A binder for the DUF6378 domain-containing protein from Camelimonas has to meet a surface of mixed chemistry. The site is mostly helical, with aliphatic and aromatic side chains lying close to arginines and a lysine. The problem is to shield the nonpolar surface from water without leaving nearby charges buried and unpaired.

The target sequence is: MTHPVRSILDHCAAIVDQRGQPYGGIEDSFARAATIAGALIGKALDPADVALVLHAVKLARLAGNPGHADSYDDGINYLAFARHLRGVPAPTVKTYDPIRTPIPI

The starting design, a helical minibinder of 77 residues, is: QDVEELIREFAEDALEEDGVDDFFVDILEDLAEFLEFLFEYAAKYNIGNPELLKRIKENVKVLRELLKAIEAKRKQR

Structure prediction before any mutation:
Amino acid sequence: MTHPVRSILDHCAAIVDQRGQPYGGIEDSFARAATIAGALIGKALDPADVALVLHAVKLARLAGNPGHADSYDDGINYLAFARHLRGVPAPTVKTYDPIRTPIPI
Amino acid sequence: QDVEELIREFAEDALEEDGVDDFFVDILEDLAEFLEFLFEYAAKYNIGNPELLKRIKENVKVLRELLKAIEAKRKQR
């Protein structure tokens, strides 16, 4: 049986697979968005920073409407896009210590 | 002026060749929402250069008009 949180993450991954394929991909979309946003505000923007800002937009949407499921999914994906575009490497095997105090639900 | 032409170029690219790039359009919708929030916050607290605020407001209005045109074309096809 899959924990409900795992199912949420699986759904977010499926959205990425469905939406990113036919139209130039994630990298191109955020590069184009950064070009437009930079022109609009008169300052060059990093594509990873655009993704991070859009993650924050989804958090703000949730503050006003905490039942809006799409904003959770989009917010998760925007943060993952930001990490990817920034080039932050995946953690190594020794990054998790299961002895640490669990966070209550 | 120059920003309107840039946005129009990207909108034409999104529409003409193969259909609509829904992912890119969604990104632009969210970006417009952010810029509108930024304008409202800066205006409320008197933050920033007034010319910059006027420029942001005008440019977001252009972006919104083009996004509306994109959506109308998607529905007509």

Every structure and every effect on binding described here is computed, not measured. Each design is made from the baseline, the best design up to that point, and is compared with it. The starting design is the first baseline, and all edits are to the binder.

## Design 1: L35→R

With L35→R, predicted binding is greatly reduced. In the baseline, this leucine in the binder's second helix rests against target L40. The arginine variant has no reliable bound structure, so its contacts are unknown. A likely explanation is that a charged group gives up water here and finds no partner in return.

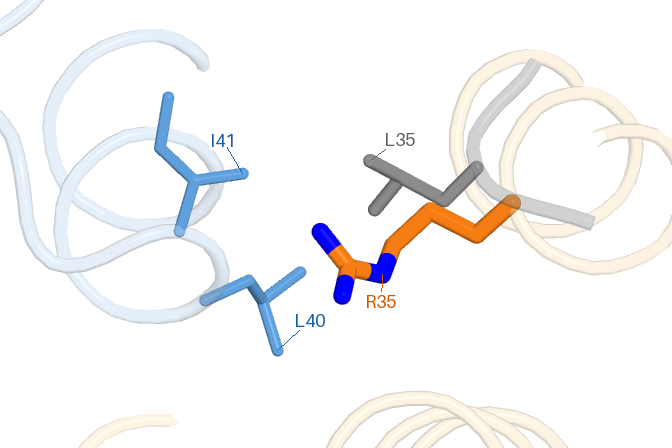
L35→R near target L40 and I41, with the old side chain in gray, the new one in orange and target residues in blue. Dashes in these pictures mark polar contacts in a single prediction; the discussion ignores those that don't recur across predictions.

## Design 2: F23→S

F23→S is disfavored by the calculation. The phenylalanine, early in the second helix, lies against target I26, S29, F30 and F81, and without it the binder cannot be placed with confidence. Serine is small and polar, and probably leaves this largely nonpolar patch uncovered.

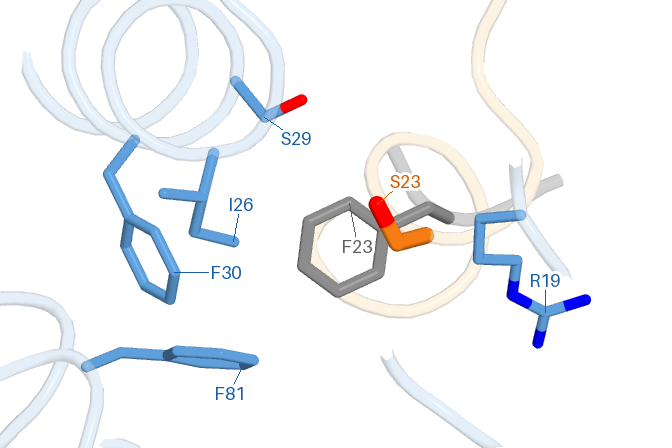
F23→S with target R19, I26, S29, F30 and F81.

## Design 3: V3→I + V20→I

V3→I + V20→I leaves predicted binding essentially unchanged. In the first helix, V3 contacts target A39 and L40, whereas I3 keeps only A39. V20 just grazes target Y23, and I20 has no consistent partner. The extra carbon at each position buys no new packing, and the baseline stays.

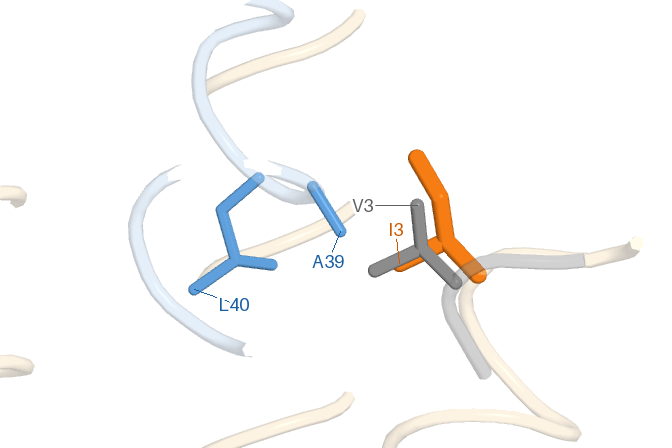
V3→I beside target A39 and L40.

## Design 4: I7→E + F24→N

The design with I7→E + F24→N is predicted to bind much worse, and its placement is uncertain. Binder I7 had packed against target I36, and binder F24 against target S29, R32 and A33. Both edits replace hydrophobic contacts with groups that prefer water, so either could be responsible.

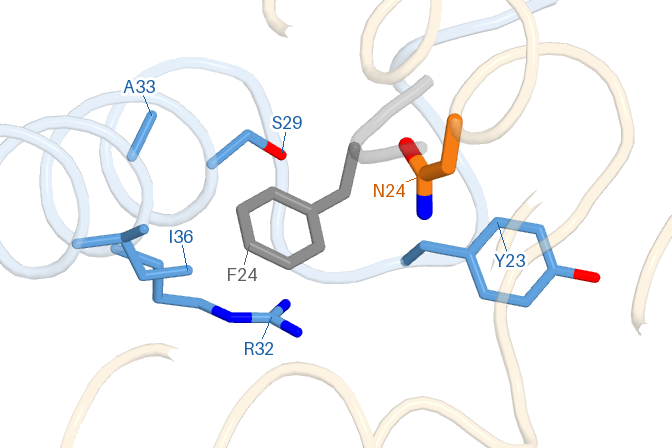
F24→N, with the variant laid onto the earlier design's pose, near target Y23, S29, R32, A33 and I36.

## Design 5: D26→Q

The calculation is roughly indifferent to D26→Q. The aspartate's salt bridge to target R19 gives way to hydrogen bonds from glutamine to target R19 and Y78. Nearby, binder F23 moves from target S29 and F30 toward V16 and G20. A neutral polar group can apparently stand in for the charge, but the edit is not kept.

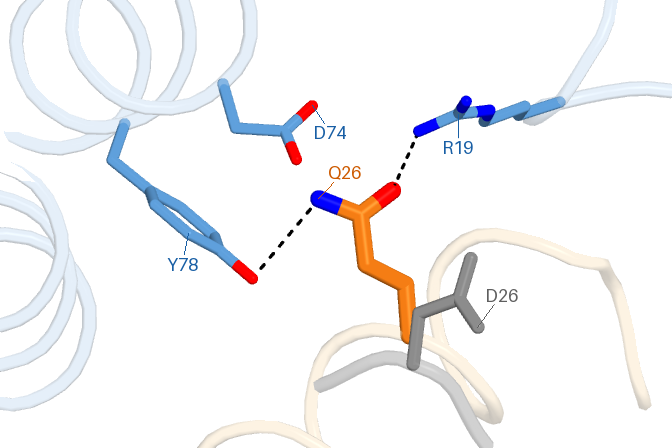
D26→Q with target R19, D74 and Y78.

## Design 6: I27→H

Predicted binding is reduced by I27→H. The isoleucine, in the second helix, packs against target F30, while the histidine variant yields no trustworthy complex. Histidine's flat ring carries nitrogens that need hydrogen-bond partners, which plausibly makes it a poor substitute at a nonpolar contact.

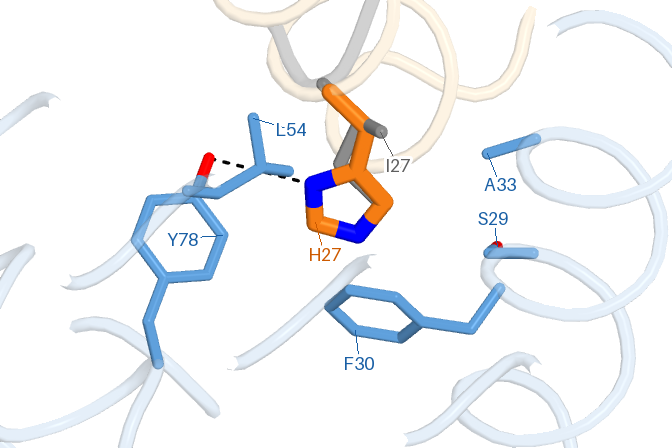
I27→H among target S29, F30, A33, L54 and Y78.

## Design 7: F10→W + I27→H

F10→W + I27→H is also predicted to bind worse than the baseline, with no dependable binding geometry. Binder F10 normally lies across target R32, T35 and I36. Since I27→H is disfavored alone, this shows only that a larger ring at position 10 does not rescue it.

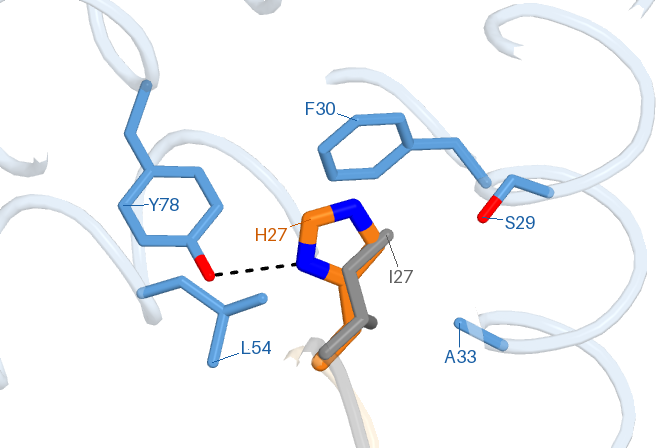
I27→H in this design, with target S29, F30, A33, L54 and Y78.

## Design 8: V20→A + E33→L

The modelled interface deteriorates with V20→A + E33→L. Binder E33 forms a salt bridge with target R61, which leucine cannot make, and neither new residue keeps a stable contact. V20 only brushed target Y23, so the lost charge pair is the likelier cause, though the edits are not separated.

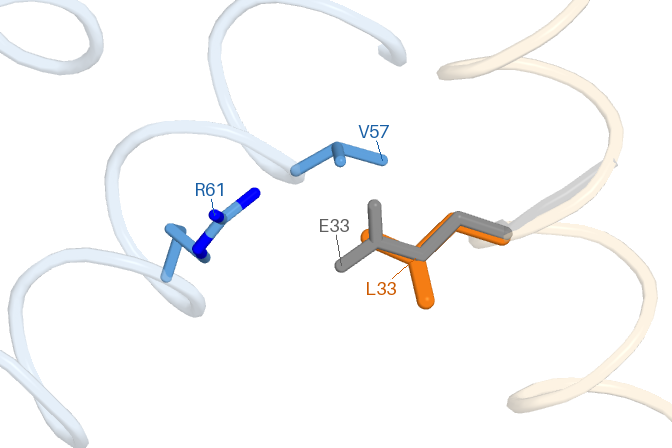
E33→L near target V57 and R61.

## Design 9: F23→D + L31→F

F23→D + L31→F is favored by the calculation and becomes the baseline. Binder L31, in the middle of the second helix, packed against target A37. F31 keeps that contact and extends to target L40, L45, V53 and L54, as though filling a hydrophobic hollow too large for leucine.

At position 23, aspartate retains target I26 and adds R19, but gives up S29, F30 and F81. The wider reach of F31 may outweigh that loss, although neither edit is tested alone.

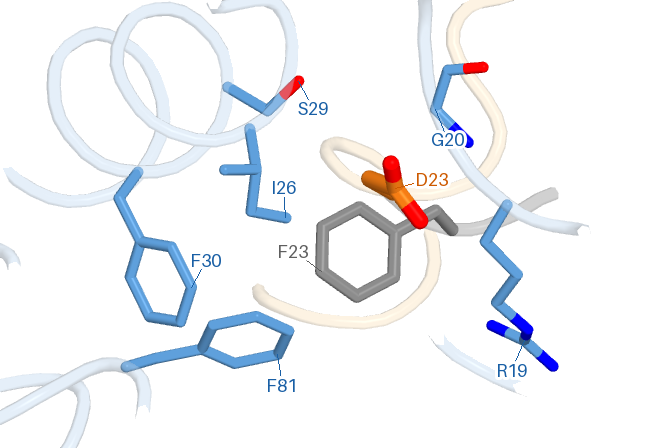
F23→D with target R19, G20, I26, S29, F30 and F81.

## Design 10: E33→L + L63→Y

Predicted binding falls sharply with E33→L + L63→Y, and no convincing complex emerges. The salt bridge to target R61 is removed again. Binder L63, in the third helix, only skims target I36 and L40, but a bulky tyrosine there might crowd them or disturb the binder's own packing.

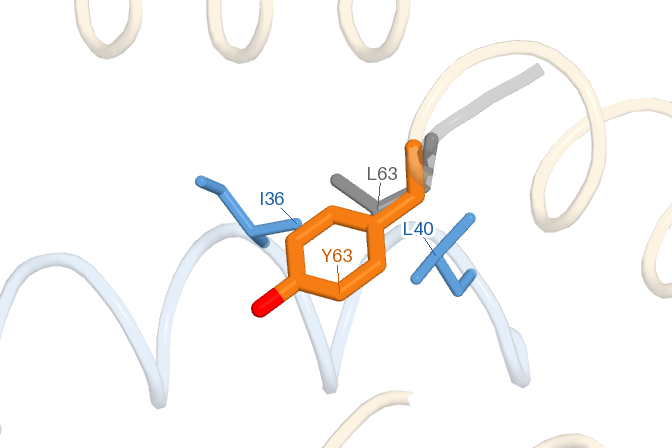
L63→Y near target I36 and L40.

## Design 11: L35→Y + V60→A

L35→Y + V60→A is strongly disfavored by the calculation, leaving the bound position unresolved. In this baseline, binder L35 sits against target L40 and I41, while binder V60 has marginal contact with L40. Together with the arginine result, this suggests that position 35 suits a compact aliphatic residue, though shrinking V60 may contribute.

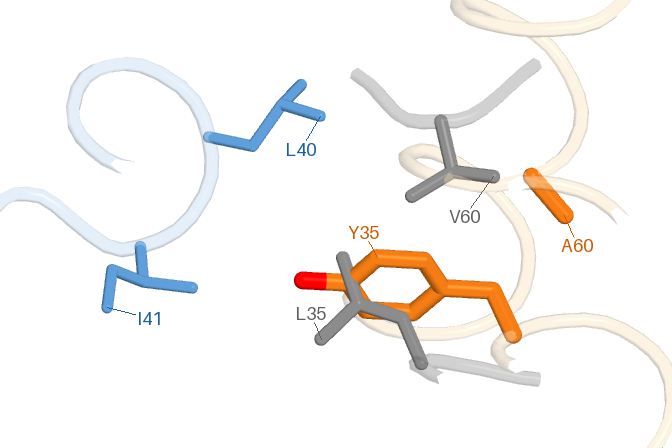
L35→Y and V60→A beside target L40 and I41.

## Design 12: N59→L + V60→E

The binder carrying N59→L + V60→E is predicted to bind far worse and has no well-defined pose. Both original residues, in the third helix, make only slight contact with target L40, so lost contacts hardly explain the size of the effect. Glutamate may be unwelcome in these nonpolar surroundings.

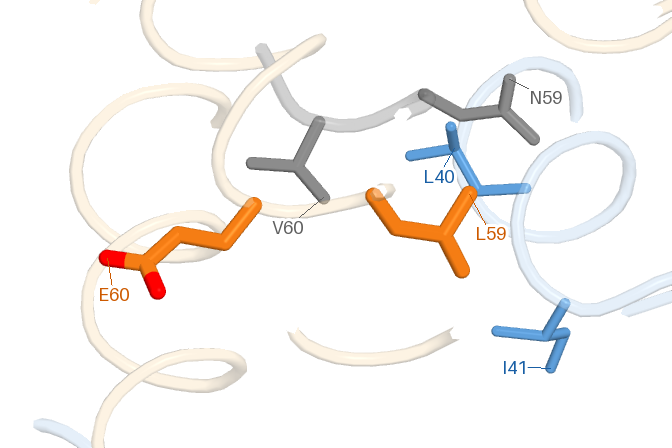
N59→L and V60→E beside target L40 and I41.

## Design 13: L6→I + E33→M

With L6→I + E33→M, the modelled interface deteriorates markedly. Position 6 grazes target A39 both before and after. Methionine at 33, however, trades the salt bridge for glancing contact with target V57 and R61. Binder D21 also loses its salt bridge to target R32, and binder F31 leaves target L54. The result again points to E33, without isolating it.

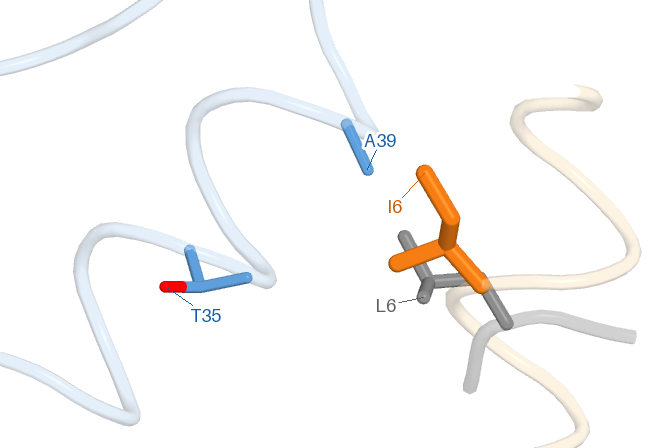
L6→I near target T35 and A39.

## Design 14: D21→Y + F24→T

D21→Y + F24→T greatly improves predicted binding, and both edits enter the baseline. Binder D21 had a salt bridge to target R32 and a hydrogen bond to S29, but also lay near the like charge of target D28. Tyrosine gives up those polar bonds, removes the repulsion and packs against R32.

Binder F24 had packed against target R32, A33 and I36. The smaller threonine keeps R32 and A33, and adds hydrogen bonds to R32 and the backbone of S29. The pair seems to serve both sides of arginine's chemistry, offering a surface to lie against and an oxygen to bond with.

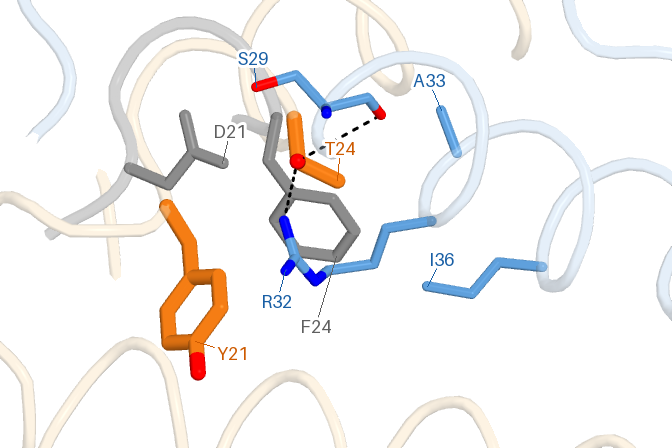
D21→Y and F24→T with target S29, R32, A33 and I36.

## Design 15: D30→H + F34→E

Predicted binding is much reduced by D30→H + F34→E. Binder D30 forms salt bridges with target K58 and R61 and packs against L54, whereas histidine merely brushes L54, K58 and Y78. Binder F34 covered target V53, and its replacement puts a carboxylate against target V57.

Both edits look chemically mismatched, one removing a charge from basic partners and the other adding one beside a valine. New contacts from the first helix to target K94 and Y96 do not compensate.

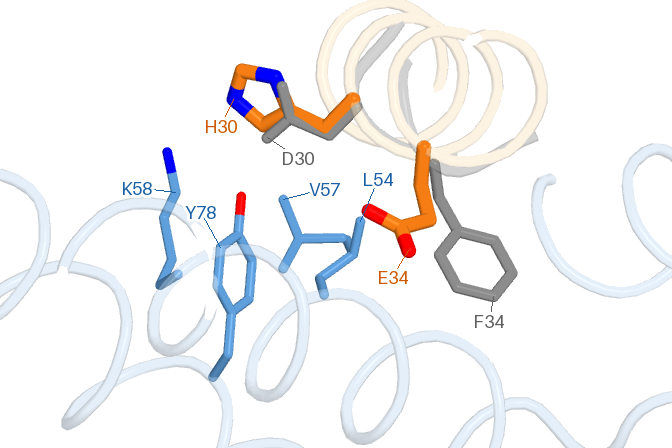
D30→H and F34→E, with the old binder laid onto the new pose, near target L54, V57, K58 and Y78.

## Design 16: Y21→S

Y21→S is predicted to bind worse. Serine gains a hydrogen bond to target S29 but loses tyrosine's packing against R32. Binder F10 also leaves R32, and binder T24 loses its bond to the S29 backbone. Both tyrosine and serine avoid the repulsion seen with aspartate, so this single edit suggests that the ring itself contributes.

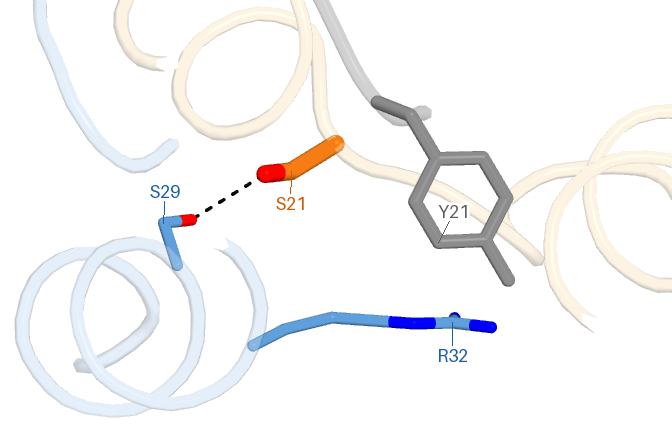
Y21→S with target S29 and R32.

## Design 17: D23→L

The modelled interface improves with D23→L, which is carried into the baseline. The aspartate had a salt bridge to target R19 and a hydrogen bond to target Q21. Leucine instead packs against target I26 and S29, part of the patch once covered by phenylalanine.

Binder D26 takes over the pairing with target R19, and binder D13 pairs with target R32, although binder Y21 loses its packing there. Position 23 appears better used for nonpolar contact when a neighbor can supply the charge.

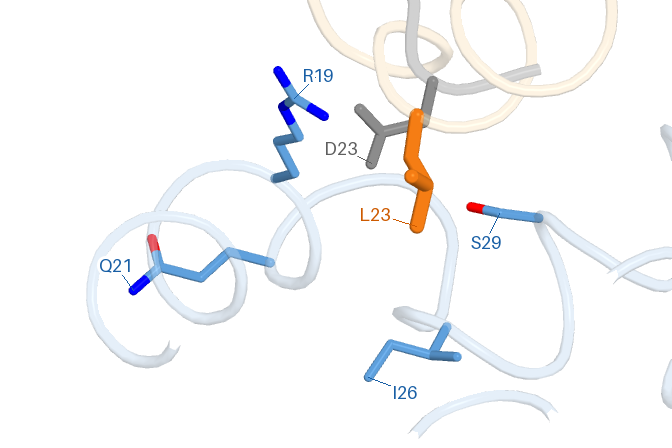
D23→L with target R19, Q21, I26 and S29.

## Design 18: D13→M + L28→D

D13→M + L28→D is heavily disfavored by the calculation, and the complex cannot be modelled with confidence. Methionine removes the acid that paired with target R32, while aspartate replaces a leucine seated on target A33 and I36. Charge thus moves from a place with a partner to a nonpolar one, and either half could be costly.

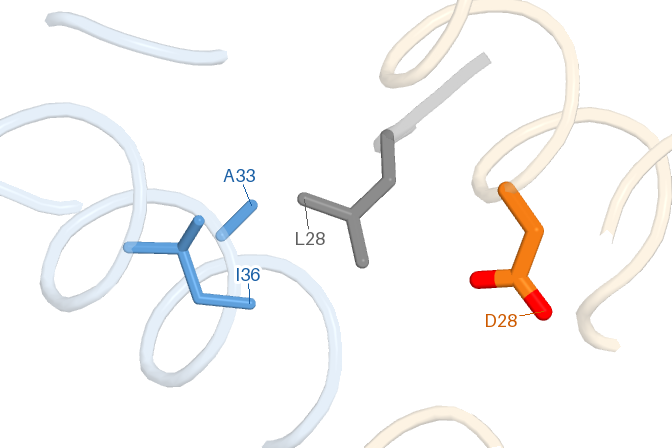
L28→D beside target A33 and I36.

## Design 19: V20→W + D26→Y

For V20→W + D26→Y, predicted binding is reduced. Binder V20 packed against target Y23, whereas tryptophan lies on target Q21 and P22. Tyrosine at 26 still touches target R19 but cannot form the salt bridge. Glutamine was tolerated at 26 in an earlier baseline, so lost charge alone may not explain this, and the bulk of either ring could matter.

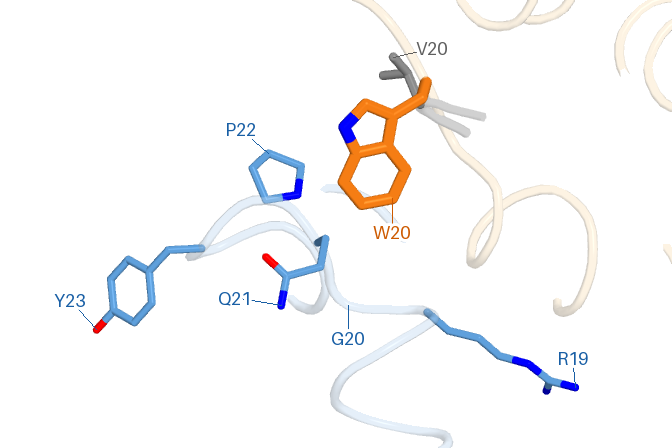
V20→W along target R19, G20, Q21, P22 and Y23.

## The resulting binder

The best design overall is design 17, with the sequence: QDVEELIREFAEDALEEDGVYDLTVDILEDFAEFLEFLFEYAAKYNIGNPELLKRIKENVKVLRELLKAIEAKRKQR

It differs from the start by D21→Y + F23→L + F24→T + L31→F. It is predicted to bind far better than the starting design, and its interface is modelled with confidence.

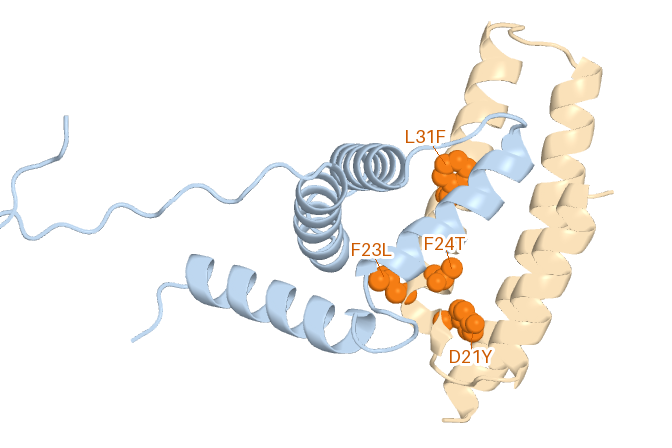
The whole final complex, with the target in pale blue, the binder in pale orange and the side chains that differ from the start as orange spheres.

## What this target wants

The predictions favor a second helix that lays hydrophobic side chains along the site. Binder L23 covers target I26, I27 meets target F30 and L54, and L28 sits on target A33 and I36. Further along, binder F31 reaches target A37, L45 and L54, F34 covers target V53 and V57, and L35 rests on target L40 and I41. From the first helix, binder V3 and F10 add nonpolar contact.

Beside this strip, the calculation favors acids facing the target's basic residues: binder D13 with target R32, D26 with R19, D30 with K58, and E33 with R61. Every replacement of E33 is disfavored, though always alongside another edit, while position 26 tolerates glutamine. Near target R32, the favored pair is tyrosine at binder position 21 and a small threonine at 24. The tyrosine is preferred to serine, even though its packing does not persist in the final model.

The predictions argue against arginine at binder position 35, histidine at 27 and serine at 23. Paired edits also caution against acids at 7, 28, 34 and 60, and against larger rings at 20, 35 and 63. Added bulk is favored in the design where it finds nonpolar surface to cover, as F31 does, and charge is best kept where it has a partner and displaces no useful packing.